The binder covers a surface formed by a helix of the target, the shorter helix and loop that precede it, and a neighboring pair of strands. The target is an HxlR-like transcription factor from Microbacteriaceae, and the binder is a 64-residue minibinder with two helices joined by a long loop. The interfaces described here are predicted, and every change in binding is a computational model's estimate rather than a measurement.

Target sequence: MKKTLRSDCPIAASLDILGDRWTMLILRDMLLGGKSQFGEFAAAEGVATNILADRLATLVERGIIERVPDEADRRKYHYRVLRPGVELLPVIAELVVWGVKNTDVPPSAEFESMLNSDTRAAFVGERTKQLLAQI

Starting binder sequence: NRRRRRRRRRRRLRKAILKLEILLEMYDEYMEPREEGEELPSFDMEDYEEAIREVLEEIKELLQ

Co-folded model of the target and the binder:
Amino acid sequence: MKKTLRSDCPIAASLDILGDRWTMLILRDMLLGGKSQFGEFAAAEGVATNILADRLATLVERGIIERVPDEADRRKYHYRVLRPGVELLPVIAELVVWGVKNTDVPPSAEFESMLNSDTRAAFVGERTKQLLAQI
Amino acid sequence: NRRRRRRRRRRRLRKAILKLEILLEMYDEYMEPREEGEELPSFDMEDYEEAIREVLEEIKELLQ
Repeated sequence: MKKTLRSDCPIAASLDILGDRWTMLILRDMLLGGKSQFGEFAAAEGVATNILADRLATLVERGIIERVPDEADRRKYHYRVLRPGVELLPVIAELVVWGVKNTDVPPSAEFESMLNSDTRAAFVGERTKQLLAQI
Repeated sequence: NRRRRRRRRRRRLRKAILKLEILLEMYDEYMEPREEGEELPSFDMEDYEEAIREVLEEIKELLQ
């Protein structure tokens, strides 16, 4: 058990893991973008190598993702989202909605299905099923 | 207390070793053979070497 908080608030505990922009962007790439390799994560965001390695290590250490040897490529690894990570999909979807509503970022076709509550629920349900099947 | 500090140090050390493993696979991913026209992942050797040095210093600190 890790005790890193002055309070037992579940939000504060979640932020010990998720309270970092790079962590959330890695999860976006995996949960929404289907990305699985080190070189794919946060590539457009300019993340420094030590930061990316640190955040991936944290996610692996916490059992949110796992490192899987690639059977087709002798020296390559893939990262796979585990159930605690799949459970973050609704959180990421709500962050999209909040960001579109409260910032200057326009909605894109990529996120359009998340902007309506009914289509968002359907997307999250279908994507959750897909991700859990791969575990 | 002393038990919590020891356990936290061991966890941090294990994480630091994992970071080294991840950095090694990053290097291997960059060096893998690619077809012509295929995009290379972004890779900066100086940034990579600094990441390695930072993890080594972290390990040395945790072993003190």

The binder's first helix runs across the target from Glu61, past Ala57 and Ala53, toward Phe38, while its second helix meets the target's Thr49 and Asn50. Each trial makes a substitution in the working design, the best binder so far, and is compared with it.

Trial 1 is Glu29Leu, near the end of the first helix, where the glutamate hydrogen bonds to the backbone of the target's Phe38 and Gly39. Computed binding stays about level. Leucine gives up those bonds and rests against Phe38, so nonpolar contact may make up for the polar contact lost. The working design keeps Glu29.

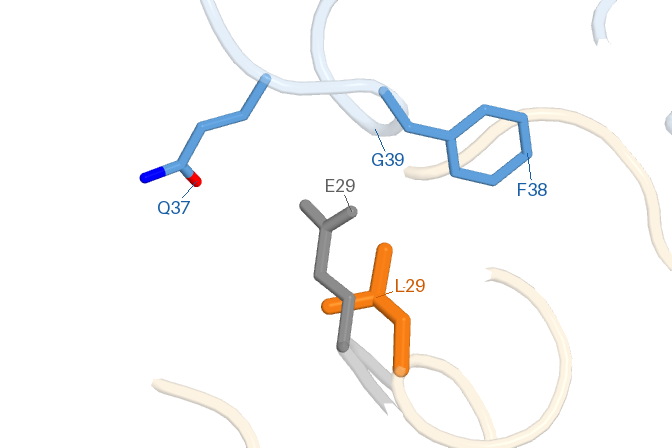
Glu29Leu near the target's Gln37, Phe38 and Gly39, with the old side chain in gray, the new one in orange and target residues in blue. The close-ups each come from a single predicted structure, whose polar contacts are dashed; the text follows the consensus of the predictions, so the two can differ.

Trial 2, Glu25Met, replaces a first-helix residue that reaches the target's strands, forming a salt bridge with Arg67, touching Tyr77 and hydrogen bonding to Tyr79. The substitution is predicted to leave the complex about as stable as before. Methionine lies against Arg67 and Tyr77 without the polar bonds, which suggests that these are replaceable. It is not carried forward.

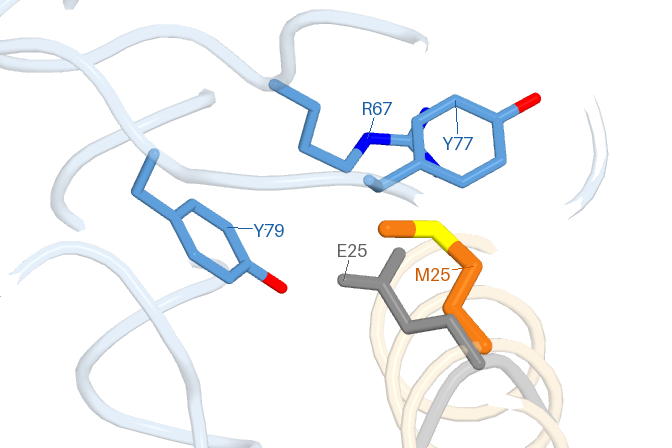
Glu25Met with the target's Arg67, Tyr77 and Tyr79.

In trial 3, Glu25Phe puts an aromatic ring in place of the same glutamate and its links to Arg67 and the tyrosines. Computed binding hardly moves. Phenylalanine contacts only the target's Tyr77, and, as with methionine, the binder's Asp28 loses its salt bridge to the target's Arg75. Neither loss appears to matter much, and Glu25 stays.

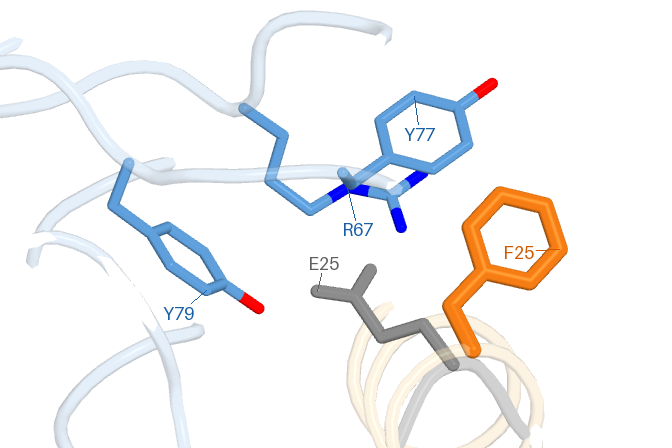
Glu25Phe beside Arg67, Tyr77 and Tyr79 of the target.

Trial 4 makes Met26Leu in the first helix, where methionine sits against the target's Phe38 and Thr49. There is no real change in computed binding. The shorter leucine no longer reaches Thr49 but still meets Phe38, which may be all the position requires. Met26 is retained.

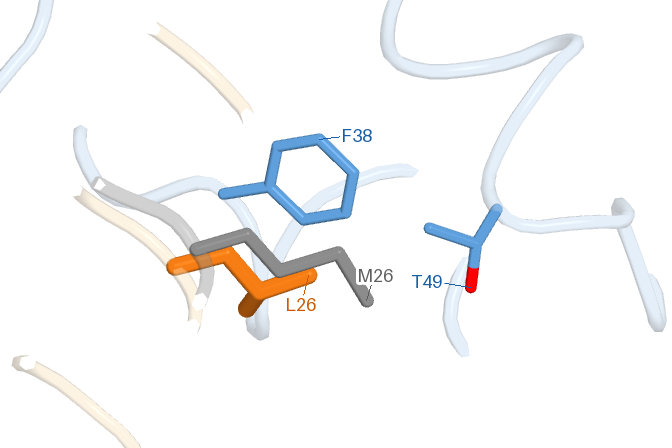
Met26Leu with the target's Phe38 and Thr49.

Lys19Arg, trial 5, alters a first-helix lysine that lies over the target's Ala53 and forms a salt bridge with Asp54. The predicted stability of the complex is much the same. Arginine preserves these contacts and adds a hydrogen bond to the backbone of the target's Asn50, but the second helix loses hydrogen bonds to Thr49 and Asn50. Gain and loss may cancel, and the lysine remains.

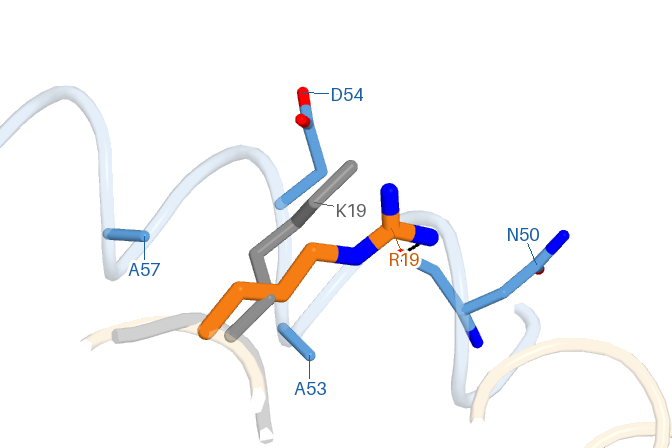
Lys19Arg near the target's Asn50, Ala53, Asp54 and Ala57.

Trial 6 is Arg7Met, in the arginine-rich start of the first helix, at a residue with no lasting contact with the target. Computed binding holds steady. Methionine finds no partner either, so the position probably lies outside the interface. The working design is unchanged.

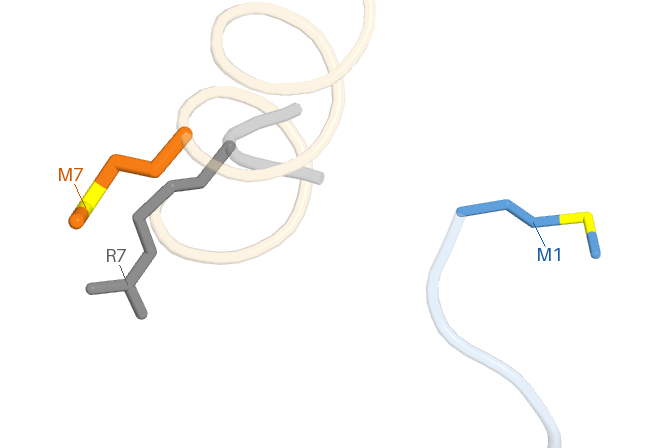
Arg7Met with the target's Met1.

Trial 7, Arg11Lys, moves one turn along, to an arginine that forms a salt bridge with the target's Glu61 while sitting close to the like-charged Arg62. The substitution is predicted neither to stabilize nor to destabilize the complex. Lysine touches Glu61 without the salt bridge, and the approach to Arg62 disappears, so an attraction and a repulsion may have left together. Arg11 stays.

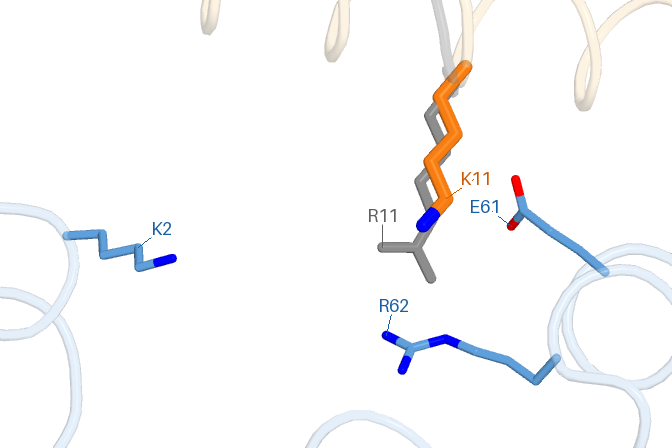
Arg11Lys with the target's Lys2, Glu61 and Arg62.

In trial 8, Ile22Ser changes a residue in the middle of the first helix that nestles among the target's Phe38, Ala53, Leu56 and Ala57. Computed binding goes down. Serine retains only the contact with Phe38, and farther along the helix the bonds to the target's Tyr79 and Arg75 are lost. A small polar side chain is probably a poor cover for this hydrophobic patch, and the substitution is dropped.

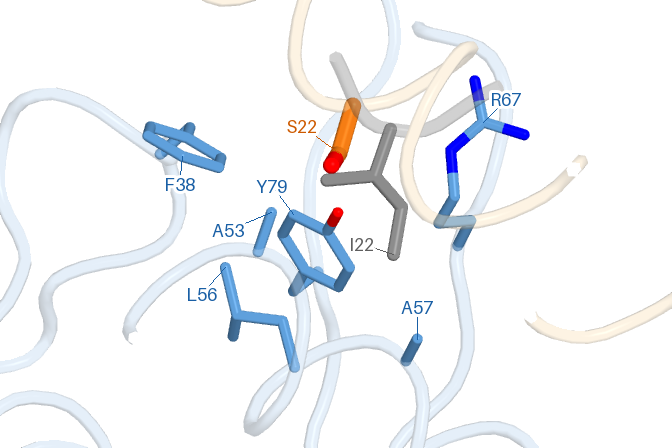
Ile22Ser among the target's Phe38, Ala53, Leu56 and Ala57.

Trial 9, Arg11Asn, removes the charge from the position between the target's Glu61 and Arg62. The effect on computed binding is negligible. Asparagine only grazes Glu61, which, together with the lysine result, suggests that the salt bridge here brings little net benefit. The working design keeps its arginine.

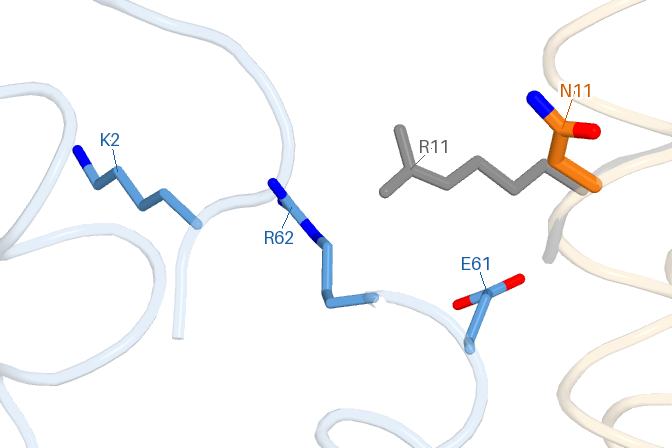
Arg11Asn near Lys2, Glu61 and Arg62 of the target.

Trial 10 is Leu18Trp, at a first-helix leucine that rests on the target's Ala57, Val60 and Arg67. It is predicted to destabilize the complex severely. The binder can no longer be placed reliably, so there are no new contacts to interpret. The likeliest explanation is that the bulky ring does not fit where the two helices lie close together. It is discarded.

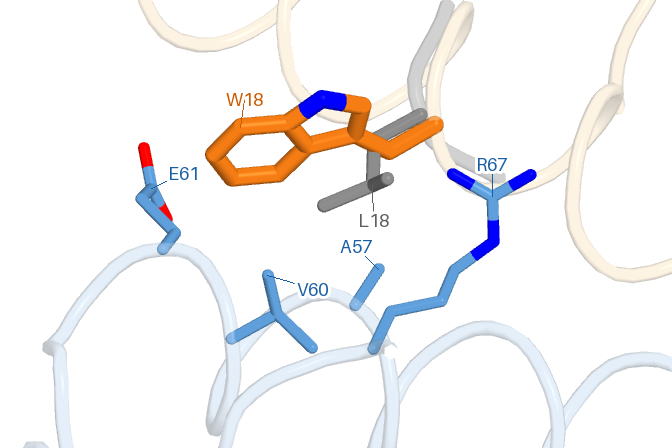
Leu18Trp with the target's Ala57, Val60, Glu61 and Arg67.

Trial 11, Glu25Trp, brings tryptophan to the glutamate that engages the target's Arg67, Tyr77 and Tyr79. Computed binding is essentially unchanged. The ring lies against Arg67 and Tyr77, much as methionine does. This site seems open enough to accept large side chains without rewarding them, and Glu25 remains.

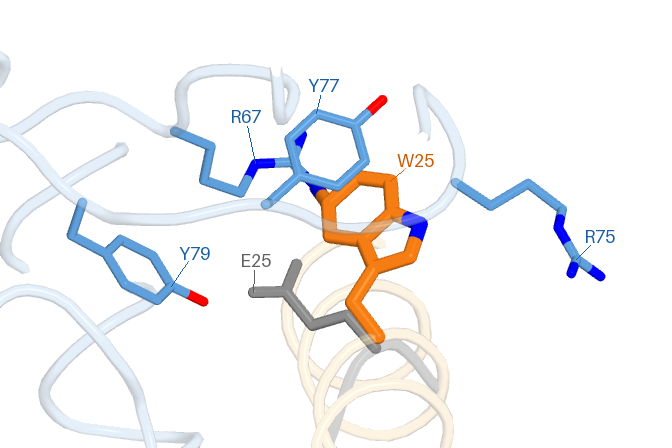
Glu25Trp beside the target's Arg67, Arg75, Tyr77 and Tyr79.

With Ile22Val, trial 12 trims a carbon from the side chain that meets the target's Phe38, Ala53, Leu56 and Ala57. The complex is predicted to be about equally stable. Valine keeps only Ala53, while the binder's Arg14 gains a salt bridge to the target's Glu61 and Lys19 loses its bridge to Asp54. Since serine also sheds contacts but fares worse, nonpolar character may matter more here than full reach. Ile22 is retained.

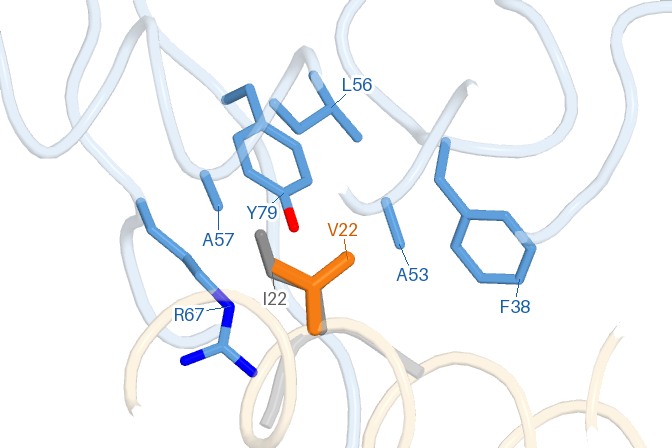
Ile22Val with the target's Phe38, Ala53, Leu56 and Ala57.

Trial 13 is Ala51His, in the second helix, where alanine sits against the target's Thr49 and Asn50. Computed binding goes down. Histidine forms its own hydrogen bond to Asn50, but the binder's Asp47 loses its hydrogen bonds to Thr49, and Glu54 loses its bond to Asn50. The larger side chain probably nudges the helix away from these partners, so the alanine stays.

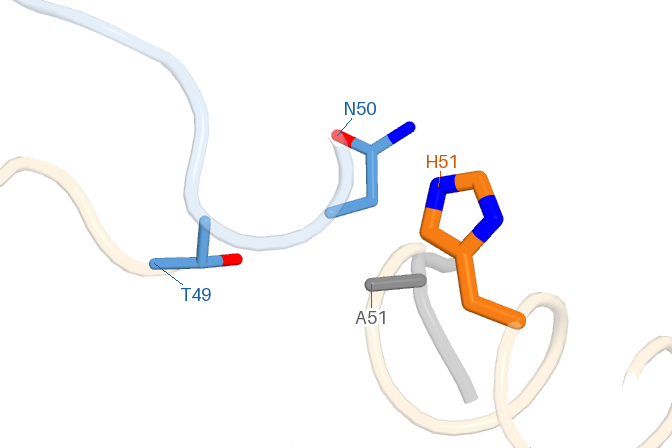
Ala51His with the target's Thr49 and Asn50.

In trial 14, Leu18Ser puts a small polar residue in place of the leucine on the target's Ala57, Val60 and Arg67. The substitution is predicted to destabilize the complex, though less than tryptophan does. Again the binder's placement is too uncertain to give contacts. Serine presumably leaves the nonpolar surface around Ala57 and Val60 uncovered, and it is not adopted.

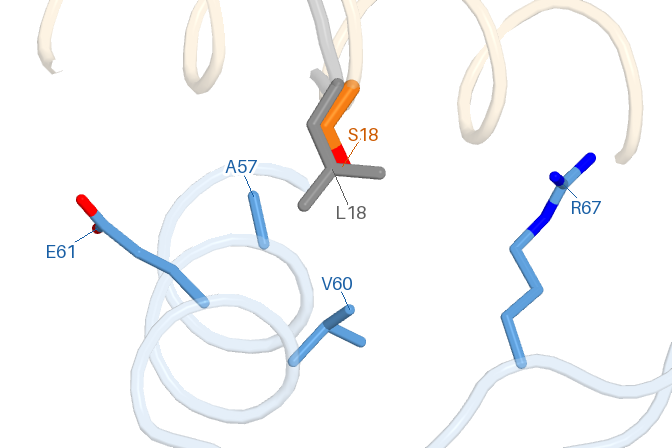
Leu18Ser near the target's Ala57, Val60, Glu61 and Arg67.

Trial 15, Leu18Ile, exchanges that leucine, with its contacts to Ala57, Val60 and Arg67, for its isomer. Computed binding goes up sharply. Isoleucine holds on to the target's Ala57 and Val60 and touches Glu61 instead of Arg67. Nearby, the binder's Arg14 gains a salt bridge to Glu61 and Lys19 a hydrogen bond to the target's Asn50, although Asp47 loses one to Thr49.

Branching closer to the backbone may seat the helix better, and a need for a snug nonpolar fit would also account for tryptophan and serine. The contacts alone do not explain the size of the gain, since the Arg14 bridge also appears with Ile22Val and Ala51His. Leu18Ile enters the working design.

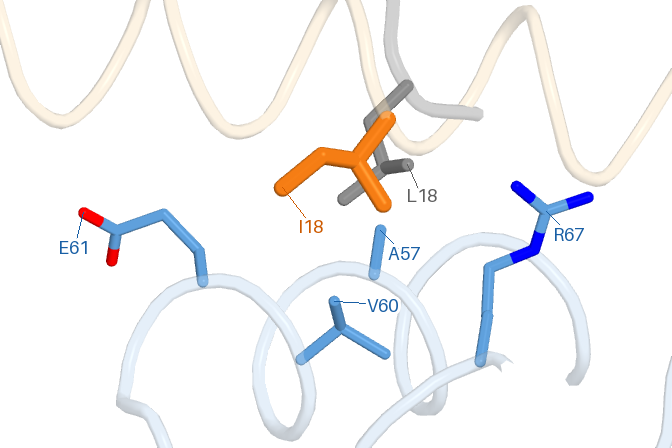
Leu18Ile with the target's Ala57, Val60, Glu61 and Arg67.

Trial 16 adds Ser42Asn in the binder's loop, where serine only brushes the target's Val47 and Thr49. This is predicted to stabilize the complex. Asparagine hydrogen bonds to the backbone of the target's Phe38, Gly39 and Phe41 and fits against Gly39, Val47 and Leu52, while its own backbone bonds to Thr49.

The rest of the loop joins in, with the binder's Leu40 meeting Phe38, Pro41 meeting Gly39, and the backbone of Asp44 bonding to Thr49. An amide can both donate and accept hydrogen bonds and reaches farther than serine's hydroxyl, which probably lets it anchor the loop. The working design becomes Leu18Ile/Ser42Asn.

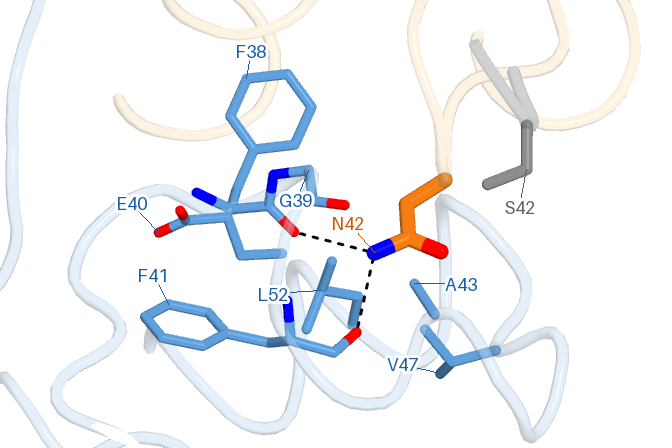
Ser42Asn with the target's Phe38, Gly39, Phe41, Val47 and Leu52.

Trial 17 is Arg12Gln, at a first-helix position that makes no persistent contact with the target. Computed binding stays where it is. Glutamine is likewise out of reach, and the distant shifts, including lost contacts from the binder's Asp47 to the target's Thr49 and Asn50, have no evident net effect. Arg12 is kept.

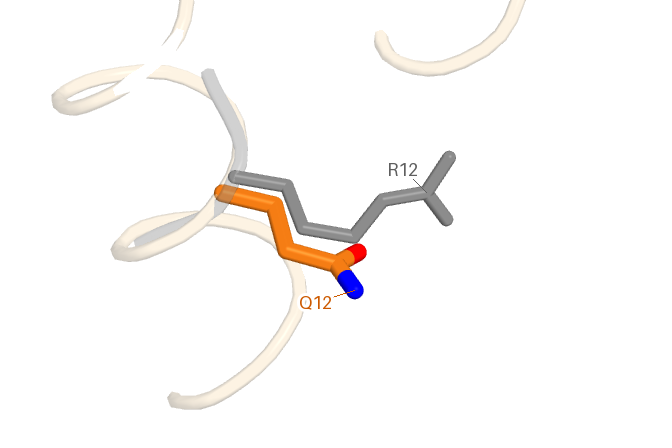
Arg12Gln, with no target residue close enough to be drawn.

The best design overall is Leu18Ile/Ser42Asn, with a confidently predicted interface and computed binding far above that of the starting design.

Final binder sequence: NRRRRRRRRRRRLRKAIIKLEILLEMYDEYMEPREEGEELPNFDMEDYEEAIREVLEEIKELLQ

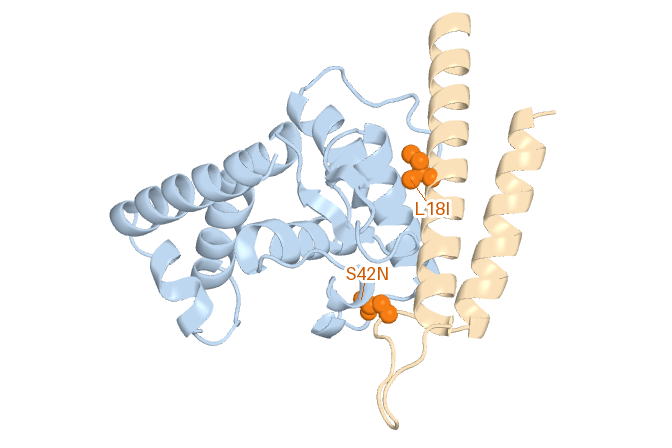
The final complex, with the target in pale blue, the binder in pale orange and the side chains of Leu18Ile/Ser42Asn as orange spheres.

Against this target, the predictions favor a helix with well-fitted aliphatic side chains over Ala53, Leu56, Ala57 and Val60. Binder position 18 is the most sensitive, preferring isoleucine to leucine, while position 22 takes isoleucine or valine. In the loop they favor asparagine at position 42, bonding to the target's backbone around Phe38 to Phe41. In the second helix, a small residue at position 51 appears to leave room for its neighbors to reach the target's Thr49 and Asn50.

The surrounding positions look more forgiving. Lysine or arginine at 19 pairs with the target's Asp54, and methionine or leucine at 26 covers Phe38. Binder positions 11, 25 and 29 can each lose their polar bonds at little predicted cost, and the changes at 7 and 12 are neutral. What the predictions warn against is a large ring at 18, a small polar side chain at 18 or 22, and added bulk at 51, even when it brings a hydrogen bond of its own.